# Nanobody mutations at the surface of a PIN-like protein

The target was a DUF5615 family PIN-like protein from Herpetosiphon.

Target sequence: MKVRYLFDEHVSLRLKEALLRHNRSIEILGVGDHHELVFGSSDREILTFSEQQQYIFVTQDYNTMFTHITEHIAAGFQHCGGLVIRPLTPIGILAAALYEIWYCTDLEDWNSVIEWIPL

The site lay mainly on a helical stretch and neighbouring loops near the target's C-terminus, where acidic and aromatic side chains sat together.

Starting nanobody: EVQLVESGGGLVQAGDSLRLSCTASGRRIYRFPRAWFRQAPGKEREFVSVIIVKKGDTDYADSVRGRFSISADSAKNTVYLQMNSLKPEDTAVYYCAVGGLASPNLRIDESEVYHWGQGTQVTVSS

Predicted complex (target, then binder):
């Protein structure tokens, strides 16, 4: 299955725009863009949605998300992968990393994997 | 951690063939682009070939198209560069690389390459 990205609410809209300039077919959903993931959705709700709808979640704040990921797995659930933005990384660099992941890998390669980007 | 080890370089005569190997270690390395670059004395490093191992997509610099062939053995985490009909102009240090995919097509941005090998010398005498 092709990689699909779920951007948490703190991820810049400019990153979404930059990624789409690489390829307009890349599927990107932001928190707040979907009726089941409104602004203010909990990390648990984001993780559940990403598992059910098969998205790799993209976040800037690993520390707060890490606790929720641990609880999610302990409850017997999984996730389709997570990508954590390294601080102070230029948007162009991040977009290139996400494009490379989208082009070179499948969603299944990321099951229960958490990685920092750029790699 | 990712490490890249090239082998197969040497001294040959024009018209000969050589096969370069690049073996990678580290997690998930096979998911990312694998490329060969070369640098002749006094020149800038230049792209030679790329493979997206999982997808099978390949590309070549025009100067080597039809003579060189890139392939992979994913079980060994190894990519190969088969170099046929070698010319003195092919004399260079050959480097393997991982990552750096840019749009459009299969272009590799050298500044975005994650890791480089140490290089292997290929010398083609006339």
């Amino acid at each position: 299955m092709k990689v699909r990205y779920l951007f948490d609410e703190h991820v810049s809209l400019r990153l979404k725009e930059a990624l789409l300039r690489h390829n307009r077919s890349i599927e990107i959903l932001g928190v707040g863009d979907h009726h089941e993931l409104v602004f203010g959705s909990s990390d648990r709700e984001i993780l559940t949605f990403s598992e059910q709808q098969q998205y790799i979640f993209v976040t800037q704040d690993y520390n707060t998300m890490f606790t929720h990921i641990t609880e999610h797995i302990a409850a017997g659930f999984q996730h389709c992968g997570g990508l954590v933005i390294r601080p102070l990384t230029p948007i162009g660099i991040l977009a290139a990393a996400l494009y490379e992941i989208w082009y070179c890998t499948d969603l299944e390669d990321w099951n229960s994997v958490i990685e920092w980007i750029p790699l | 951690e990712v490490q890249l080890v090239e082998s197969g370089g040497g001294l040959v005569q024009a018209g000969d063939s050589l096969r370069l190997s690049c073996t990678a270690s580290g997690r998930r390395i096979y998911r990312f682009p694998r490329a060969w670059f070369r640098q002749a004395p006094g020149k800038e490093r230049e792209f030679v070939s790329v493979i997206i191992v999982k997808k099978g997509d390949t590309d070549y610099a025009d100067s080597v198209r039809g003579r060189f062939s890139i392939s992979a053995d994913s079980a060994k985490n190894t990519v190969y560069l088969q170099m046929n009909s070698l010319k003195p102009e092919d004399t260079a240090v050959y480097y393997c690389a991982v990552g750096g995919l840019a749009s459009p097509n299969l272009r590799i941005d050298e500044s975005e390459v994650y890791h480089w090998g140490q290089g292997t010398q290929v010398t083609v005498s006339s």

All structures and binding effects described here were predicted by computation, and none was measured. Residues are numbered sequentially along each chain, without an antibody numbering scheme.

In the starting model, the nanobody's CDR1 loop reached target E100, D109 and L119, CDR2 lay against target Y103, C104 and D106, and CDR3 met target H22, Y99, E100 and Y103. Each variant carried mutations in the nanobody and was compared with its parent, the best design up to that point.

## CDR1 and CDR3 around target E100

Y30H/F32L improved predicted binding. Binder position 30 made no steady contact as either residue, while L32 rested against target E100 and L119 as the phenylalanine had. Nearby, binder R31 traded packing on target D109 for W110, and binder Y114 reached target P118, although CDR2 lost some contacts. The smaller leucine may have let its neighbours settle better, but neither mutation was tested alone. This variant became the parent.

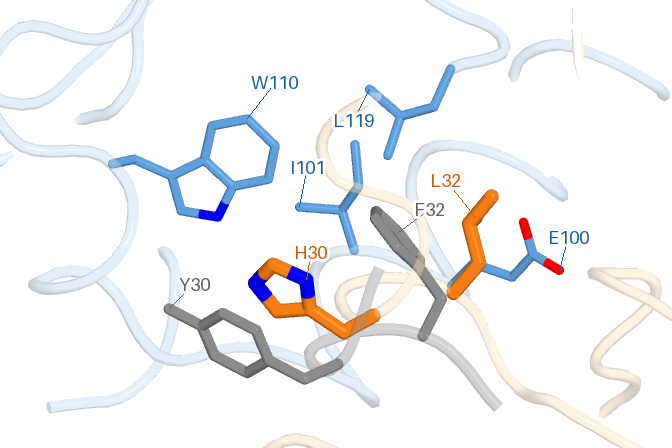
F32L and Y30H are shown with target E100, I101, W110 and L119, with old side chains in gray, new ones in orange and target residues in blue. In every panel, a dashed line is a polar contact in that particular model; the text counts only contacts that most of the models share.

G100R/S103I reduced predicted binding. In CDR3, G100 had formed a backbone hydrogen bond to target E100, whereas arginine only grazed target A96 and E100. Isoleucine lay against target Y99 and Y103 but lost the serine's hydrogen bond to target H22. The nanobody shifted, perhaps to accommodate the added bulk.

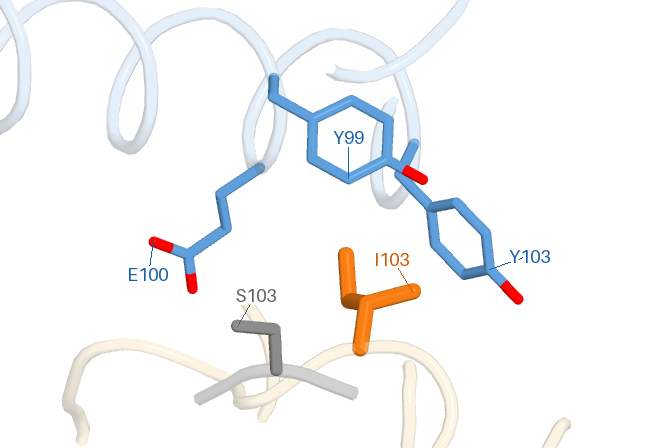
S103I is shown near target Y99, E100 and Y103, with the old binder laid onto the new pose.

L101N/S103N was predicted to be very harmful. Binder L101 had nestled among target Y99, E100 and Y103, with S103 alongside at target H22. The variant could not be placed reliably, so its contacts were unknown. A polar amide was plausibly a poor substitute for leucine beside aromatic rings.

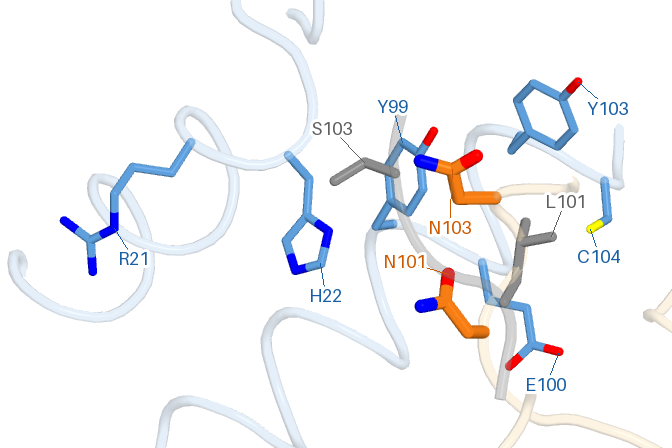
L101N and S103N appear with target H22, Y99, E100 and Y103.

With R31N/G100P, predicted binding was greatly reduced. Binder R31 had touched target T105 and W110 and hydrogen-bonded to the D109 backbone, but asparagine held no lasting contact. Proline, which lacks a backbone NH and restricts loop shape, lost the glycine's hydrogen bond to target E100. Binder S103 also lost its bond to target H22, suggesting that the disturbance spread along CDR3.

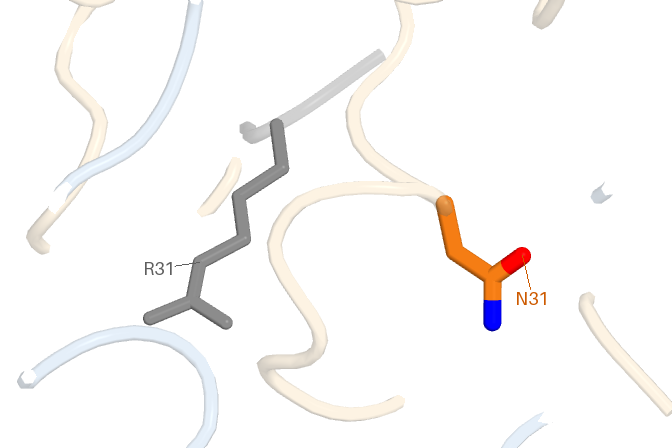
R31N is shown with the old binder laid onto the new pose and no target residue near enough to draw.

## CDR2 beside target D106

K55I/D57M sharply reduced predicted binding. Binder K55, though close to the like charge of target K2, had made a salt bridge with target D106 and a hydrogen bond to the Y103 backbone. Binder D57 had only brushed target Y103. No dependable complex emerged, possibly because hydrophobic side chains could not replace the lysine's polar interactions.

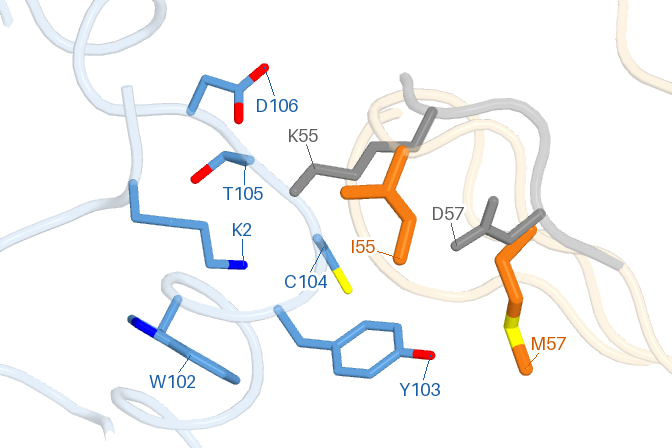
K55I and D57M are laid onto the parent's pose beside target K2, Y103 and D106.

## The target's C-terminal segment

R28L/G100S was predicted to be strongly harmful. In CDR1, R28 had lain against target V113 and formed a salt bridge with E115, a charge pairing that leucine cannot make. Serine added a side chain where binder G100 had approached target E100. The variant's placement was uncertain, and either change could have been responsible.

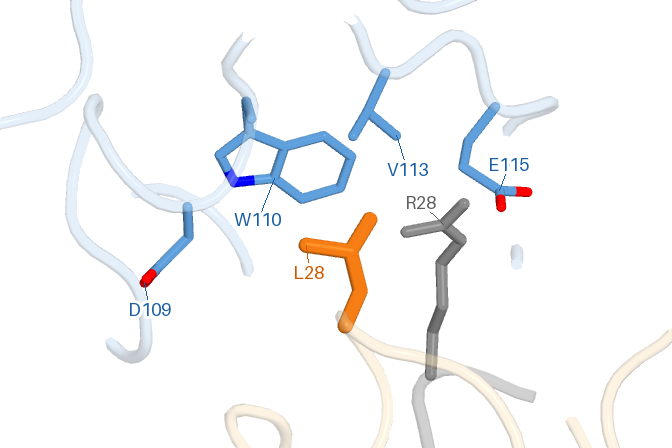
R28L is drawn with target D109, W110, V113 and E115.

Predicted binding was much reduced by G99K/Y114E. In CDR3, G99 had skimmed target E100, while Y114 had hydrogen-bonded to it and leaned on target P118. There was no trustworthy model of the new interface. Glutamate may have repelled target E100, and lysine may have crowded the base of the loop.

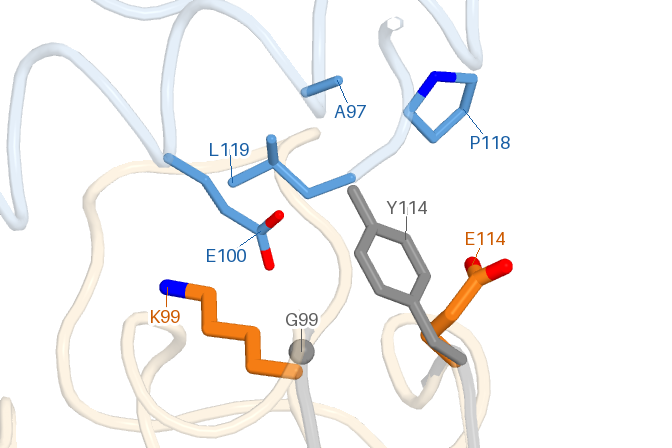
Y114E and G99K are laid onto the parent's pose near target A97, E100, P118 and L119.

L32I/L106D caused a large reduction in predicted binding. Binder I32 kept the leucine's contact with target L119 but lost E100. In CDR3, the new aspartate still touched target Y103 and added a hydrogen bond to Y99. Branching near the backbone at position 32, or the cost of partly burying a charge, might have mattered, but the contacts did not explain so large a loss.

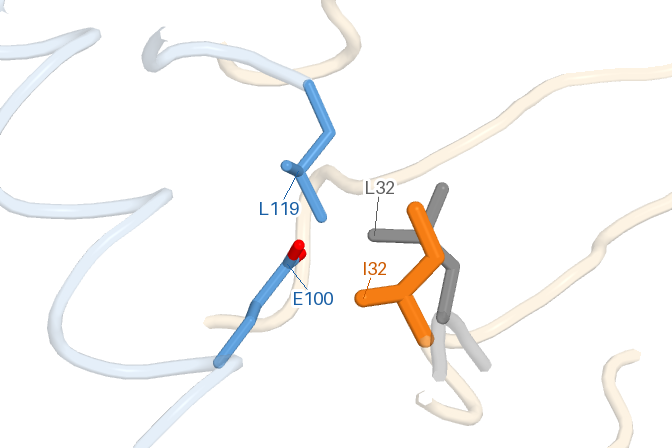
L32I appears beside target E100 and L119.

## The loops along target Y99, E100 and Y103

I52V/K55H was predicted to be harmful. Valine preserved the isoleucine's packing against target Y103 and C104. Histidine kept the hydrogen bond to the target Y103 backbone but lost the salt bridge to D106, and nearby charge pairs rearranged. This pointed tentatively to the shorter, mostly neutral histidine as the cause.

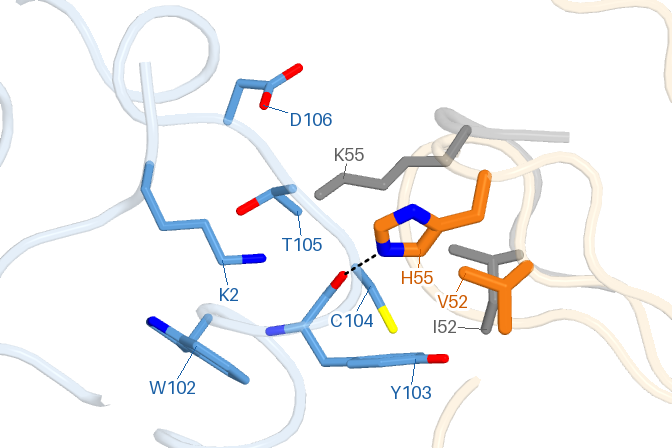
K55H and I52V are shown with target K2, Y103, C104 and D106.

For G100Q/Y114H, predicted binding was strongly reduced. Both original residues had hydrogen-bonded to target E100, and the variant found no convincing position on the target. Glutamine may have been too bulky, or histidine too short to stand in for tyrosine.

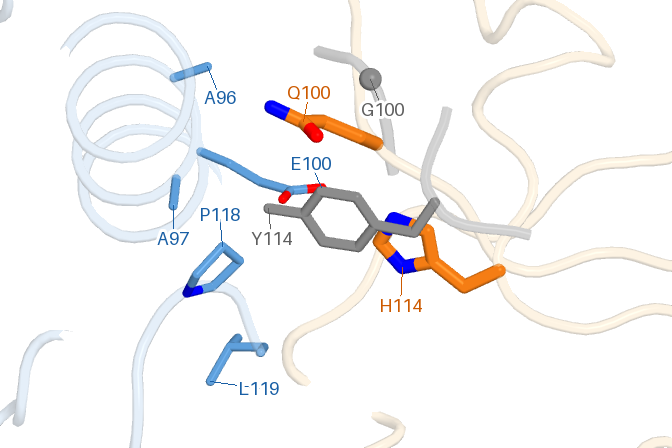
Y114H and G100Q are drawn near target A96, A97, E100, P118 and L119.

A102T/S103G reduced predicted binding. Binder A102 had made only glancing contact with target Y99, whereas T102 hydrogen-bonded through its backbone to target H22. Glycine made a backbone bond to target Y99 but gave up the serine's bond to H22 and its packing on both rings. The new bonds apparently did not compensate.

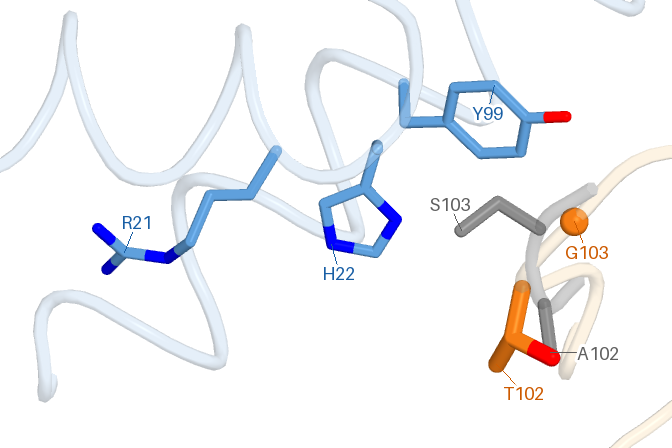
S103G and A102T appear with target R21, H22 and Y99.

S103Y/P104I was predicted to do substantial harm. Binder S103 had fitted against target H22 and Y99, while P104 had made no stable contact. The new complex was too uncertain to interpret. Tyrosine might have overfilled the serine's space, or removing proline might have loosened the loop.

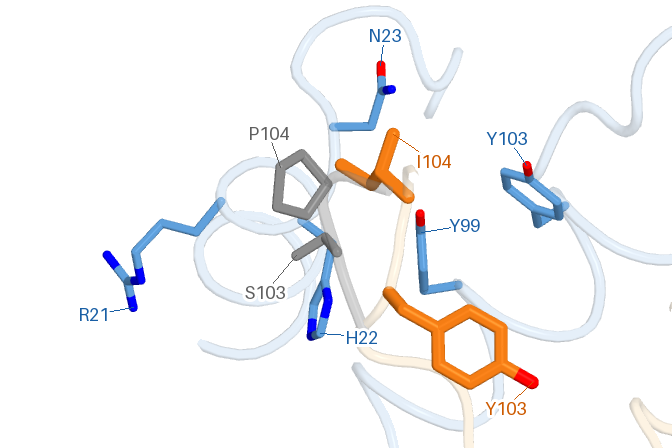
S103Y and P104I are laid onto the parent's pose near target H22, Y99 and Y103.

## CDR2 and CDR3 at the acidic residues

Predicted binding was improved by I52V/Y114R. Valine again retained the contacts with target Y103 and C104. Arginine replaced the tyrosine's hydrogen bond to target E100 with a salt bridge and also bonded to the L119 backbone. Binder D57 gained a hydrogen bond to target Y103. Since valine changed little locally, arginine seemed the likelier contributor, though it was not isolated. Both mutations passed into the new parent.

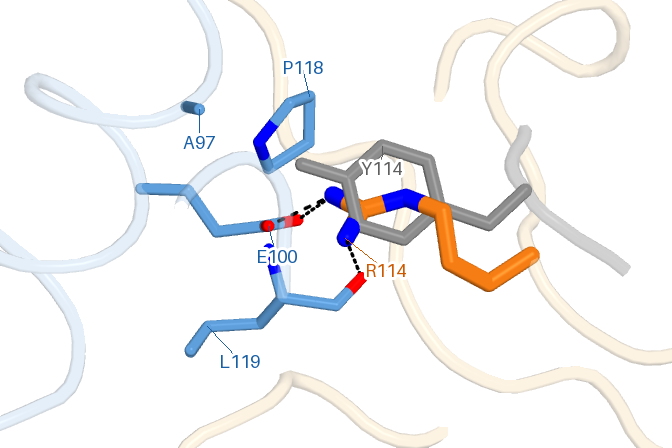
Y114R is shown with target A97, E100, P118 and L119.

K55R/E112R was predicted to be helpful. In this parent, binder K55 hydrogen-bonded to the target Y103 backbone but lacked the salt bridge to D106. Arginine kept that bond, restored the bridge and reached the target T105 backbone, while remaining near K2.

In CDR3, E112 had scarcely reached target I93. R112 lay along target I93 and A96, bonded to the A96 backbone and formed a salt bridge with E100. Binder R114 lost its own bridge to E100 and came near the like charge of target R86. Long, positive side chains probably suited both acidic spots, although their shares of the gain could not be separated. This variant became the parent.

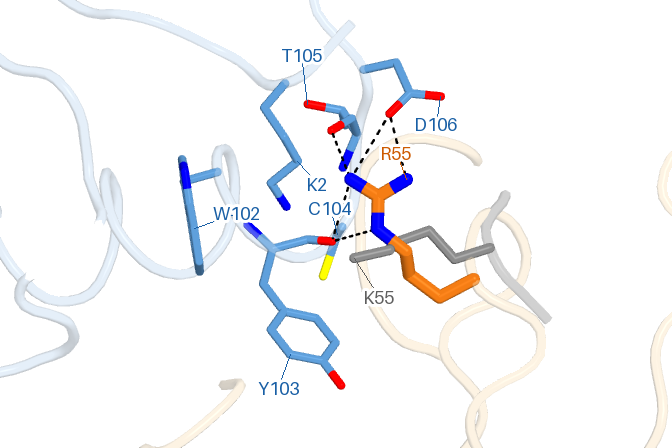
K55R is drawn with target K2, Y103, T105 and D106.

G100N/L101M greatly reduced predicted binding. Asparagine lost the glycine's backbone hydrogen bond to target E100. Methionine kept the leucine's backbone bond to E100 and its contacts with target Y99 and Y103, but no longer packed against E100. Binder R112 also lost its packing on target I93 and A96, suggesting a wider change in how CDR3 sat.

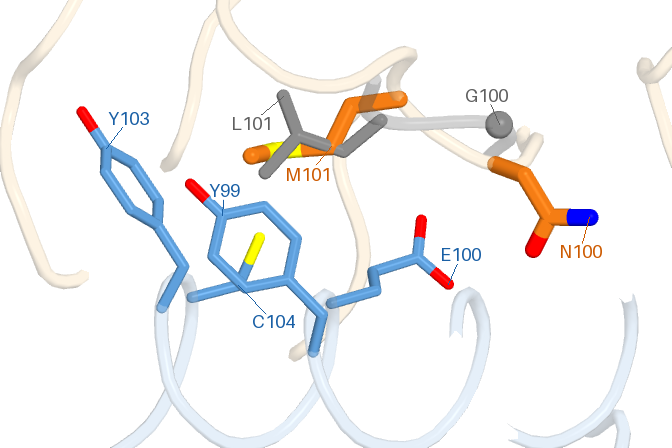
L101M and G100N appear beside target Y99, E100, Y103 and C104.

## The whole interface

The best design carried Y30H/F32L/I52V/K55R/E112R/Y114R. Its predicted binding was greatly improved over the start, and its interface was modelled with confidence.

Final nanobody: EVQLVESGGGLVQAGDSLRLSCTASGRRIHRLPRAWFRQAPGKEREFVSVIVVKRGDTDYADSVRGRFSISADSAKNTVYLQMNSLKPEDTAVYYCAVGGLASPNLRIDESRVRHWGQGTQVTVSS

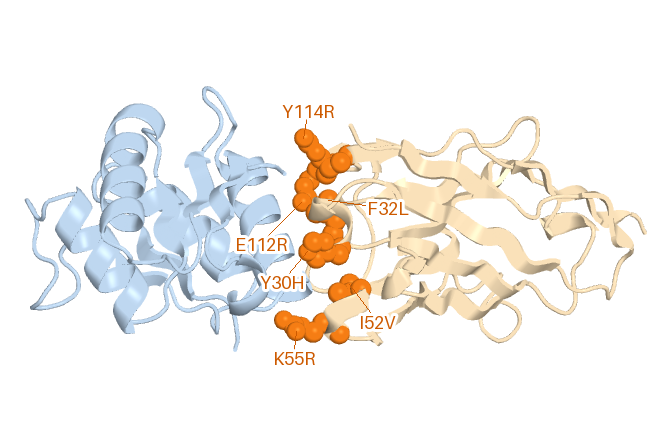
The final complex shows the target in pale blue and the binder in pale orange, with side chains that differ from the start as orange spheres.

The predictions favored a compact CDR3 against the target helix: glycine at binder position 100 for a backbone bond to target E100, leucine at 101 and 106 against the target's aromatic surface, and a small, polar serine at 103 beside target H22. Every variant that replaced G100 or S103 had reduced predicted binding, although each carried another mutation too.

Around this core, the predictions favored modest hydrophobic side chains at binder positions 32 and 52, and long, positive ones facing acidic groups and exposed backbone. Binder R31, K54 and R55 served the region of target D106 and D109, while R112 and R114 served target E100 and L119. With the caution that paired mutations require, the changes to avoid were added bulk at binder positions 100 and 103, polar replacements for the CDR3 leucines, an acidic residue facing target E100, and loss of positive charge at binder positions 28, 31 or 55.